A cysteine, the only one in the chain, sits on a strand at the binding site of this target, a DUF4926 domain-containing protein from a Gemmatimonadota bacterium.

Target sequence: MAARQPKSEKRVEIRMLFAEDGSYHAEVLSLPAAGLGDYVRLIDFLMEDESVLREAYIDVGRLCSAQVVEVNEAD

The starting design, an 88-residue minibinder: HKKYAYVEVEGNIKPLMPEEPDEEEYEERMAFISDIRETLRKNGIEAIIIFKDPNKGIIEIDFDKNVDAEKVKKIAEKIVKKWEKLLQ

Backbone model:
């Protein structure tokens, strides 16, 4: 069996808004979601999860809001 | 790290940010978020606004566990109700 099928891991798409002098800057990131359920708050997941930290640095101190746009199921 | 808390507020509002908002939609959503965040800041509360479901008007507000959650919920409910007429 060829190993060419996409490796699906559970991922979450999050739109984040950061405040800057009367305007907002939006970022959308796709992040590994395996550890999402281990945290009470989404911001704790974003700041502390090892899989997330390997892919992104998120400045929660500037974060105004976050929106879960989509959760991709794992195979 | 387990010092954080949250509340949820449900409102009759559209999902907060469509995938590709035009300028007016963007500005309305930013003003809504800003109204919540600025009102809480006037009460000494720093908070992050979380939209967990793109199809429901459910708003999660995250803050330090030291903060009175009931106070946050009351403030946020008032603001959500204020904006329902504009964002439905």
């Amino acid at each position: 069996m060829a190993a060419r099928q996409p490796k699906s891991e559970k991922r979450v798409e999050i739109r984040m808004l950061f405040a800057e002098d009367g305007s907002y800057h939006a970022e959308v990131l796709s992040l590994p979601a395996a550890g999402l359920g281990d945290y009470v708050r989404l911001i704790d997941f974003l700041m502390e999860d090892e899989s997330v930290l390997r892919e992104a640095y998120i400045d929660v101190g500037r974060l105004c809001s976050a929106q879960v746009v989509e959760v991709n199921e794992a195979d | 790290h387990k010092k954080y808390a949250y509340v949820e507020v449900e409102g009759n509002i559209k999902p907060l940010m469509p995938e590709e908002p035009d300028e007016e939609e963007y500005e309305e959503r930013m003003a809504f978020i800003s109204d919540i965040r600025e009102t809480l800041r006037k009460n000494g509360i720093e908070a992050i606004i979380i939209f967990k479901d793109p199809n429901k008007g459910i708003i999660e507000i995250d803050f330090d566990k030291n903060v009175d959650a009931e106070k946050v919920k009351k403030i946020a409910e008032k603001i959500v109700k204020k904006w329902e007429k504009l964002l439905q």

Every structure and outcome here comes from computation, not from experiment. Each design is compared with its parent, the best design so far, and all mutations are in the binder.

Problem: What does H1→R/I50→K/F63→E do to the starting design?

Solution: It is predicted to weaken binding greatly, and no reliable pose emerges. In the parent, I50 on strand 2 rests against target L42 and A66, while loop residues H1 and F63 make little or no contact. A charged lysine plausibly suits that nonpolar patch poorly, but the three mutations cannot be separated.

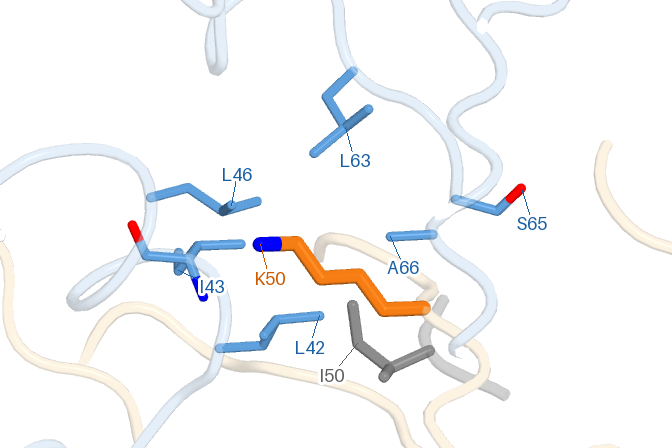
I50→K laid onto the parent's pose near target L42 and A66, with the old side chain gray, the new one orange and target residues blue. Each close-up shows one of several predicted models, with close polar atoms joined by dashes; a bond that most other predictions lack is treated as absent in the text.

Problem: How does R29→Q, in helix 1, fare?

Solution: It is predicted to be strongly beneficial. R29 has no lasting contact, whereas Q29 hydrogen-bonds to target Q67. Binder A5 and P18 gain backbone hydrogen bonds to target R41 and Q67, though binder M30 leaves target L17. A neutral amide may sit more comfortably than a positive charge near target R15. This design becomes the parent.

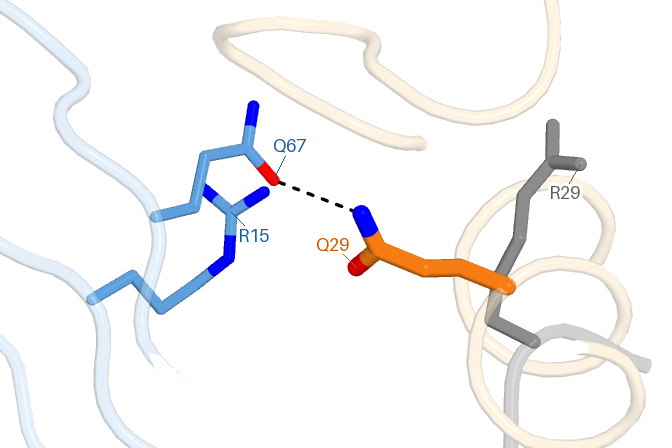
R29→Q with target R15 and Q67.

Problem: What follows from E19→Q, in the loop before helix 1?

Solution: Binding is predicted to weaken. E19 has a backbone hydrogen bond to target R15, but Q19 holds no steady contact, and neighboring loop residues trade partners. Glutamine has the same backbone, so the effect is probably indirect, through the loop's position.

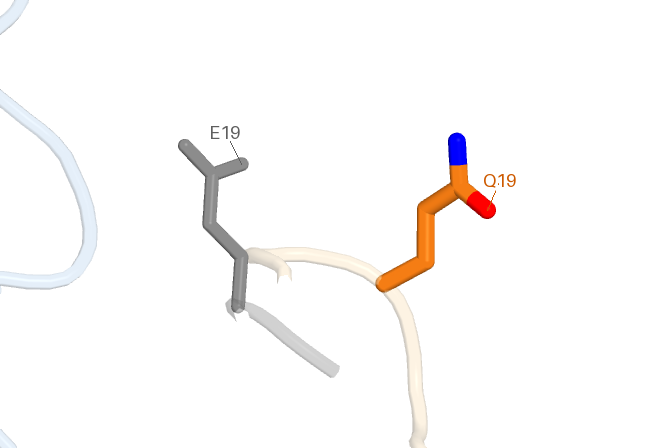
E19→Q, with the old binder laid onto the new pose and no target residue near enough to draw.

Problem: What is the effect of F51→Y on strand 2?

Solution: The added hydroxyl is predicted to be highly deleterious. Both residues pair with the backbone of target A66 and V68 and lie against target Q67, so local contacts do not explain the result. Binder M17 and P18 do lose their backbone hydrogen bonds to Q67, suggesting a disturbed loop.

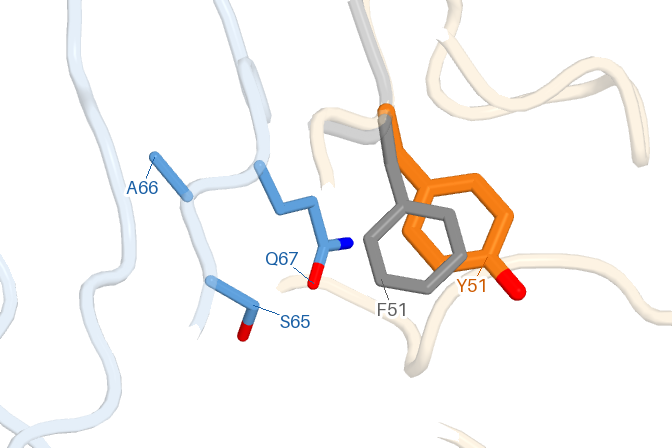
F51→Y with target S65, A66 and Q67.

Problem: How does Y4→F, in the N-terminal loop, compare with the parent?

Solution: It is predicted to weaken binding sharply. Y4 lies against target R41 and M47 and has a backbone hydrogen bond to R41; F4 retains only the packing on R41. Binder M17 and P18 also release target Q67. The hydroxyl may help position the ring.

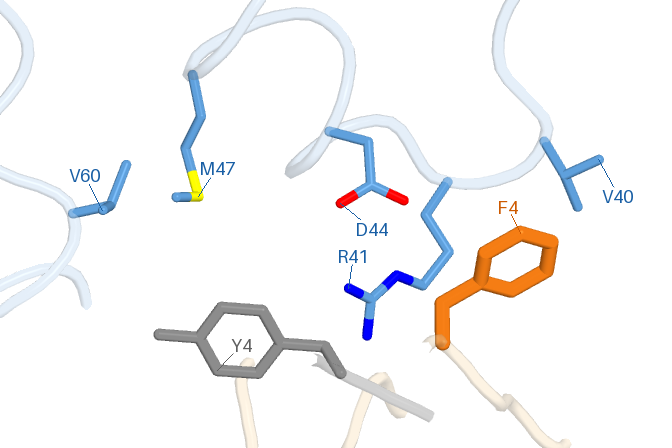
Y4→F with target R41, D44 and M47.

Problem: What happens with R37→A in helix 1?

Solution: The mutation is predicted to be severely deleterious, leaving no dependable pose. Arginine's long side chain lies against the target's cysteine, C64, and alanine is probably too short to cover it.

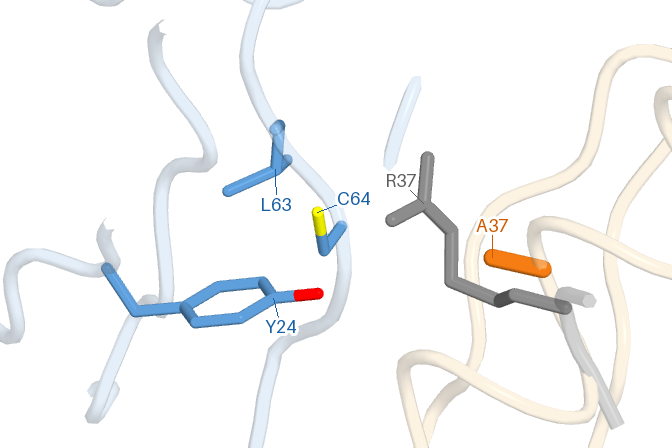
R37→A with target Y24, L63 and C64.

Problem: And R37→K?

Solution: Lysine is predicted to weaken binding, though less than alanine. It still reaches target C64, so the contacts show no clear cause. Length and charge may supply part of what is needed, and arginine's broad guanidinium group the rest.

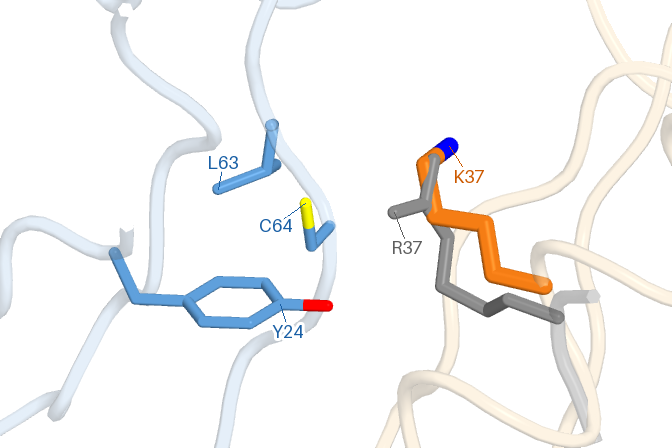
R37→K with target Y24, L63 and C64.

Problem: What does I48→L, on strand 2, do?

Solution: It is predicted to weaken binding drastically, and the binder finds no convincing pose. I48 nestles against target I43 and L63. Leucine is equally large and nonpolar but branches farther from the backbone, so shape or strand preference is the likely issue.

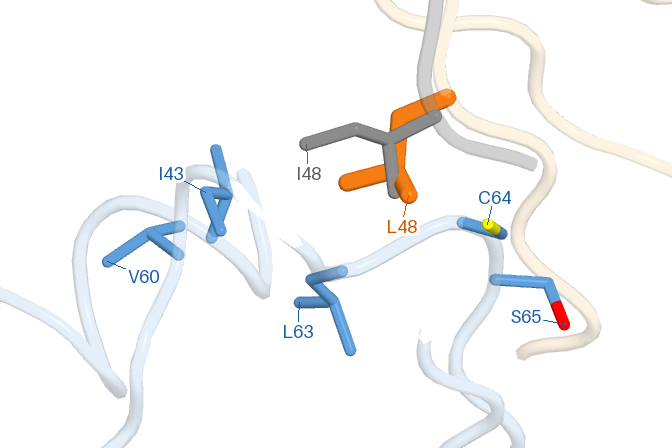
I48→L with target I43, V60 and L63.

Problem: How does Y4→T/E19→Q/K52→M fare?

Solution: The combination is predicted to be deleterious, and the pose shifts. T4 loses tyrosine's contacts with target R41 and M47, while Q19 keeps the backbone hydrogen bond to target R15. On strand 2, K52 only grazes target V40 and V68, whereas M52 pairs with the backbone of target C64 and touches S65. The strand seems to have slipped, but no single mutation can be blamed.

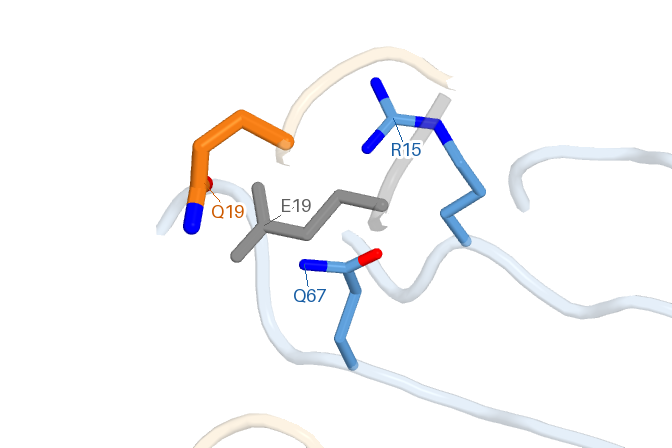
E19→Q with target R15 and Q67, the old binder laid onto the new pose.

Problem: What comes of Y6→W on strand 1?

Solution: The prediction is weaker binding. Either ring lies against target V40 and R41, but with tryptophan, binder M17, P18 and E19 lose backbone hydrogen bonds to target Q67 and R15. The larger ring may nudge the binder out of place.

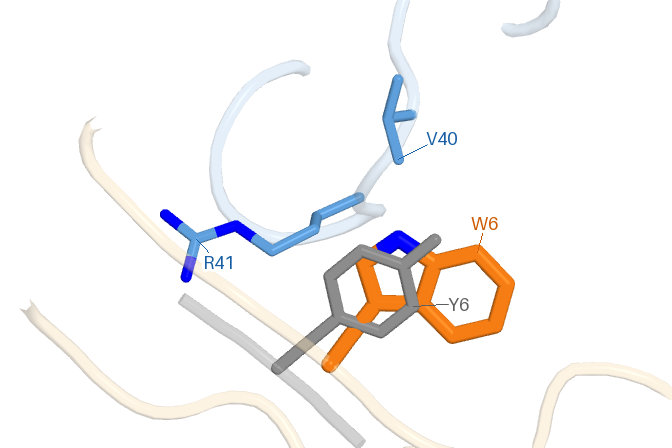
Y6→W with target V40 and R41.

Problem: What is the effect of E60→R on strand 3?

Solution: It is predicted to be strongly deleterious, with no trustworthy pose. E60 merely brushes target V40, R41 and L42. Reversing its charge may nonetheless create repulsion with R41.

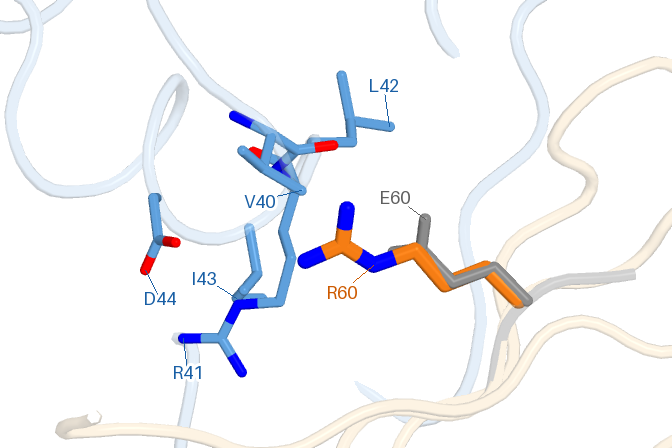
E60→R laid onto the parent's pose near target V40, R41 and L42.

Problem: How does A5→G/E19→K/Y26→F compare with the parent?

Solution: It is predicted to strengthen binding. K19 gives up the backbone hydrogen bond to target R15, lies against target V69 and forms a salt bridge with target E70. G5, in the N-terminal loop, keeps the backbone hydrogen bond to target R41, and F26 in helix 1 stays against target L17 and A26. Binder D62 and F63 gain contacts with R41, while Y4 loses its hydrogen bond there. The salt bridge is an appealing explanation, but the credit belongs to the set. This design becomes the parent.

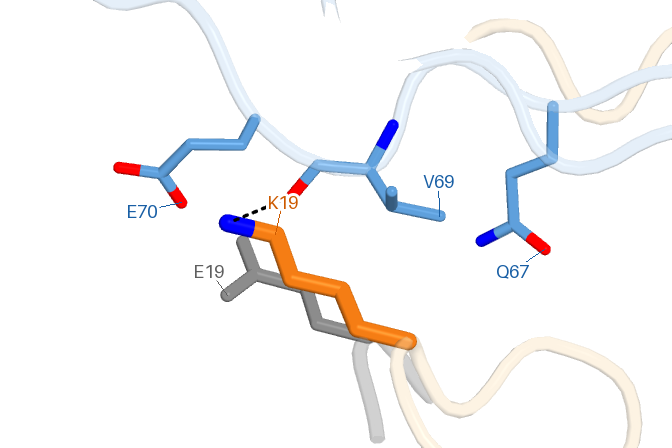
E19→K with target Q67, V69 and E70.

Problem: What does R37→K/I48→V/K52→F do?

Solution: Together they are predicted to weaken binding greatly. K37 stays on target C64. V48 keeps target L63 but trades I43 for S65, and F52 meets target V68, where K52 has no steady partner. R37→K, unfavorable alone in the previous parent, probably contributes.

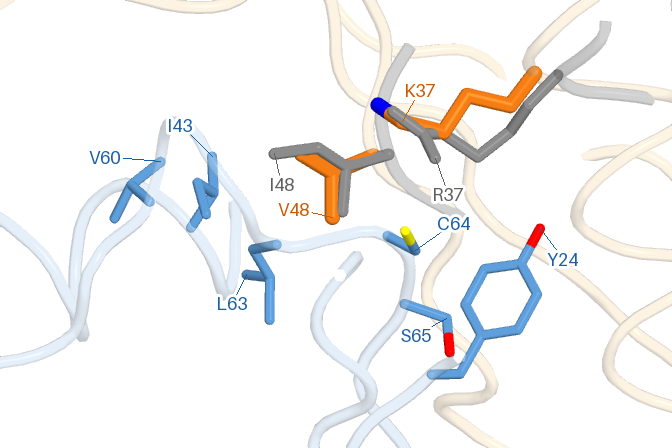
I48→V and R37→K with target I43, L63, C64 and S65.

Problem: What follows from M30→L/I48→Y/E60→M?

Solution: The set is predicted to be highly deleterious and yields no reliable pose. In the parent, M30 in helix 1 lies against target Y24, I48 meets target I43 and L63, and E60 skims target R41 and L42. A bulky tyrosine may crowd position 48, but any of the three could be responsible.

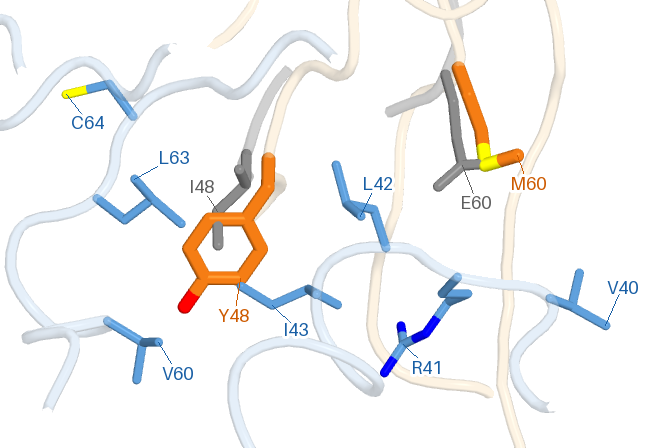
I48→Y and E60→M with target R41, L42, I43 and L63.

Problem: How does K52→F fare alone?

Solution: It is predicted to weaken binding. The ring adds packing against target V68, where lysine has no regular contact, so the contacts leave the loss unexplained. An extra nonpolar contact does not guarantee a better design.

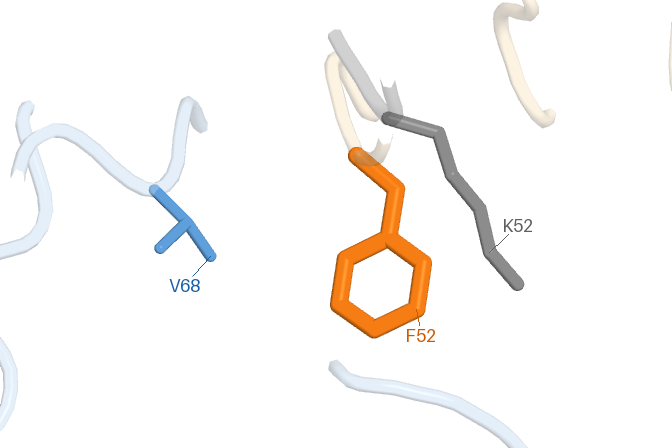
K52→F with target V68.

Problem: What happens with K19→E/R37→K/F51→Y?

Solution: Binding is predicted to weaken sharply. E19 loses lysine's contacts with target V69 and E70, as might be expected when two acids approach. K37 still touches target C64, and Y51 stays on target A66 and Q67 while adding a backbone bond to V68. The mutations at 37 and 51 are each unfavorable in the previous parent, so this loss does not isolate the salt bridge's worth.

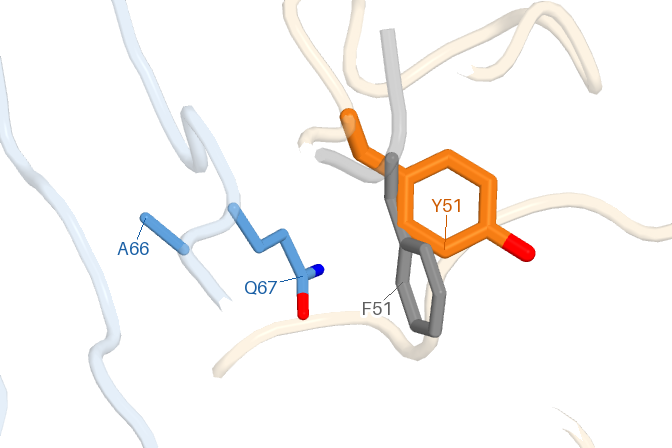
F51→Y with target A66 and Q67.

Problem: What does I48→V do alone?

Solution: It is predicted to be neutral, so the parent is kept. Valine retains target I43 and L63 and adds S65. Like isoleucine, and unlike leucine or tyrosine, it branches at the β-carbon, which suggests that this shape suits the position.

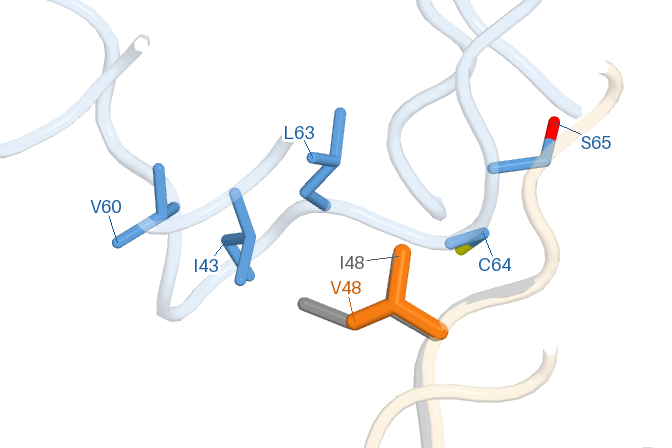
I48→V with target I43, L63 and S65.

The best design carries A5→G/E19→K/Y26→F/R29→Q and is predicted to bind far more strongly than the start, with a confidently modelled interface.

Its sequence: HKKYGYVEVEGNIKPLMPKEPDEEEFEEQMAFISDIRETLRKNGIEAIIIFKDPNKGIIEIDFDKNVDAEKVKKIAEKIVKKWEKLLQ

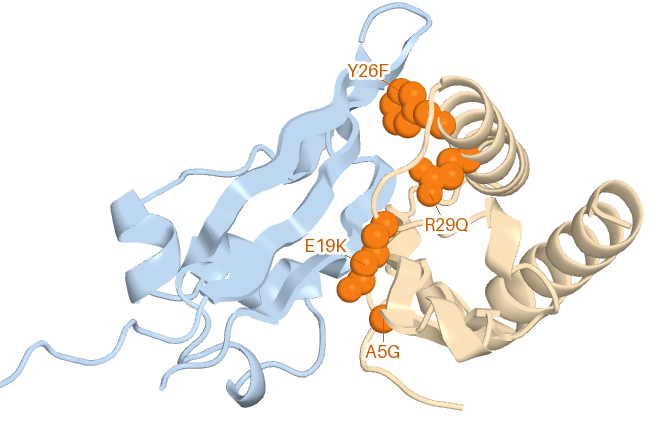
The final complex, with the target pale blue, the binder pale orange and side chains that differ from the start as orange spheres.

The predictions favor a binder whose strand 2 pairs with the backbone of target C64 and A66 through I49 and F51. Along that strand they favor isoleucine or valine at 48 against target I43 and L63, and phenylalanine at 51 against target Q67, with I50 retained on target L42 and A66. In helix 1, the preferred residues are arginine at 37 over target C64 and glutamine at 29, which in the best design hydrogen-bonds to target R15. Binder F26 and M30 cover target L17, A26 and Y24, and K19 pairs with target E70, though none of these three is tested alone. Near target V40 and R41, the predictions favor tyrosine at 4 and 6 and glutamate at 60.

They disfavor shortening R37, leucine at 48, a hydroxyl added at 51 or removed at 4, tryptophan at 6, phenylalanine at 52, and arginine at 29 or 60, where a positive charge would lie near one of the target's own arginines.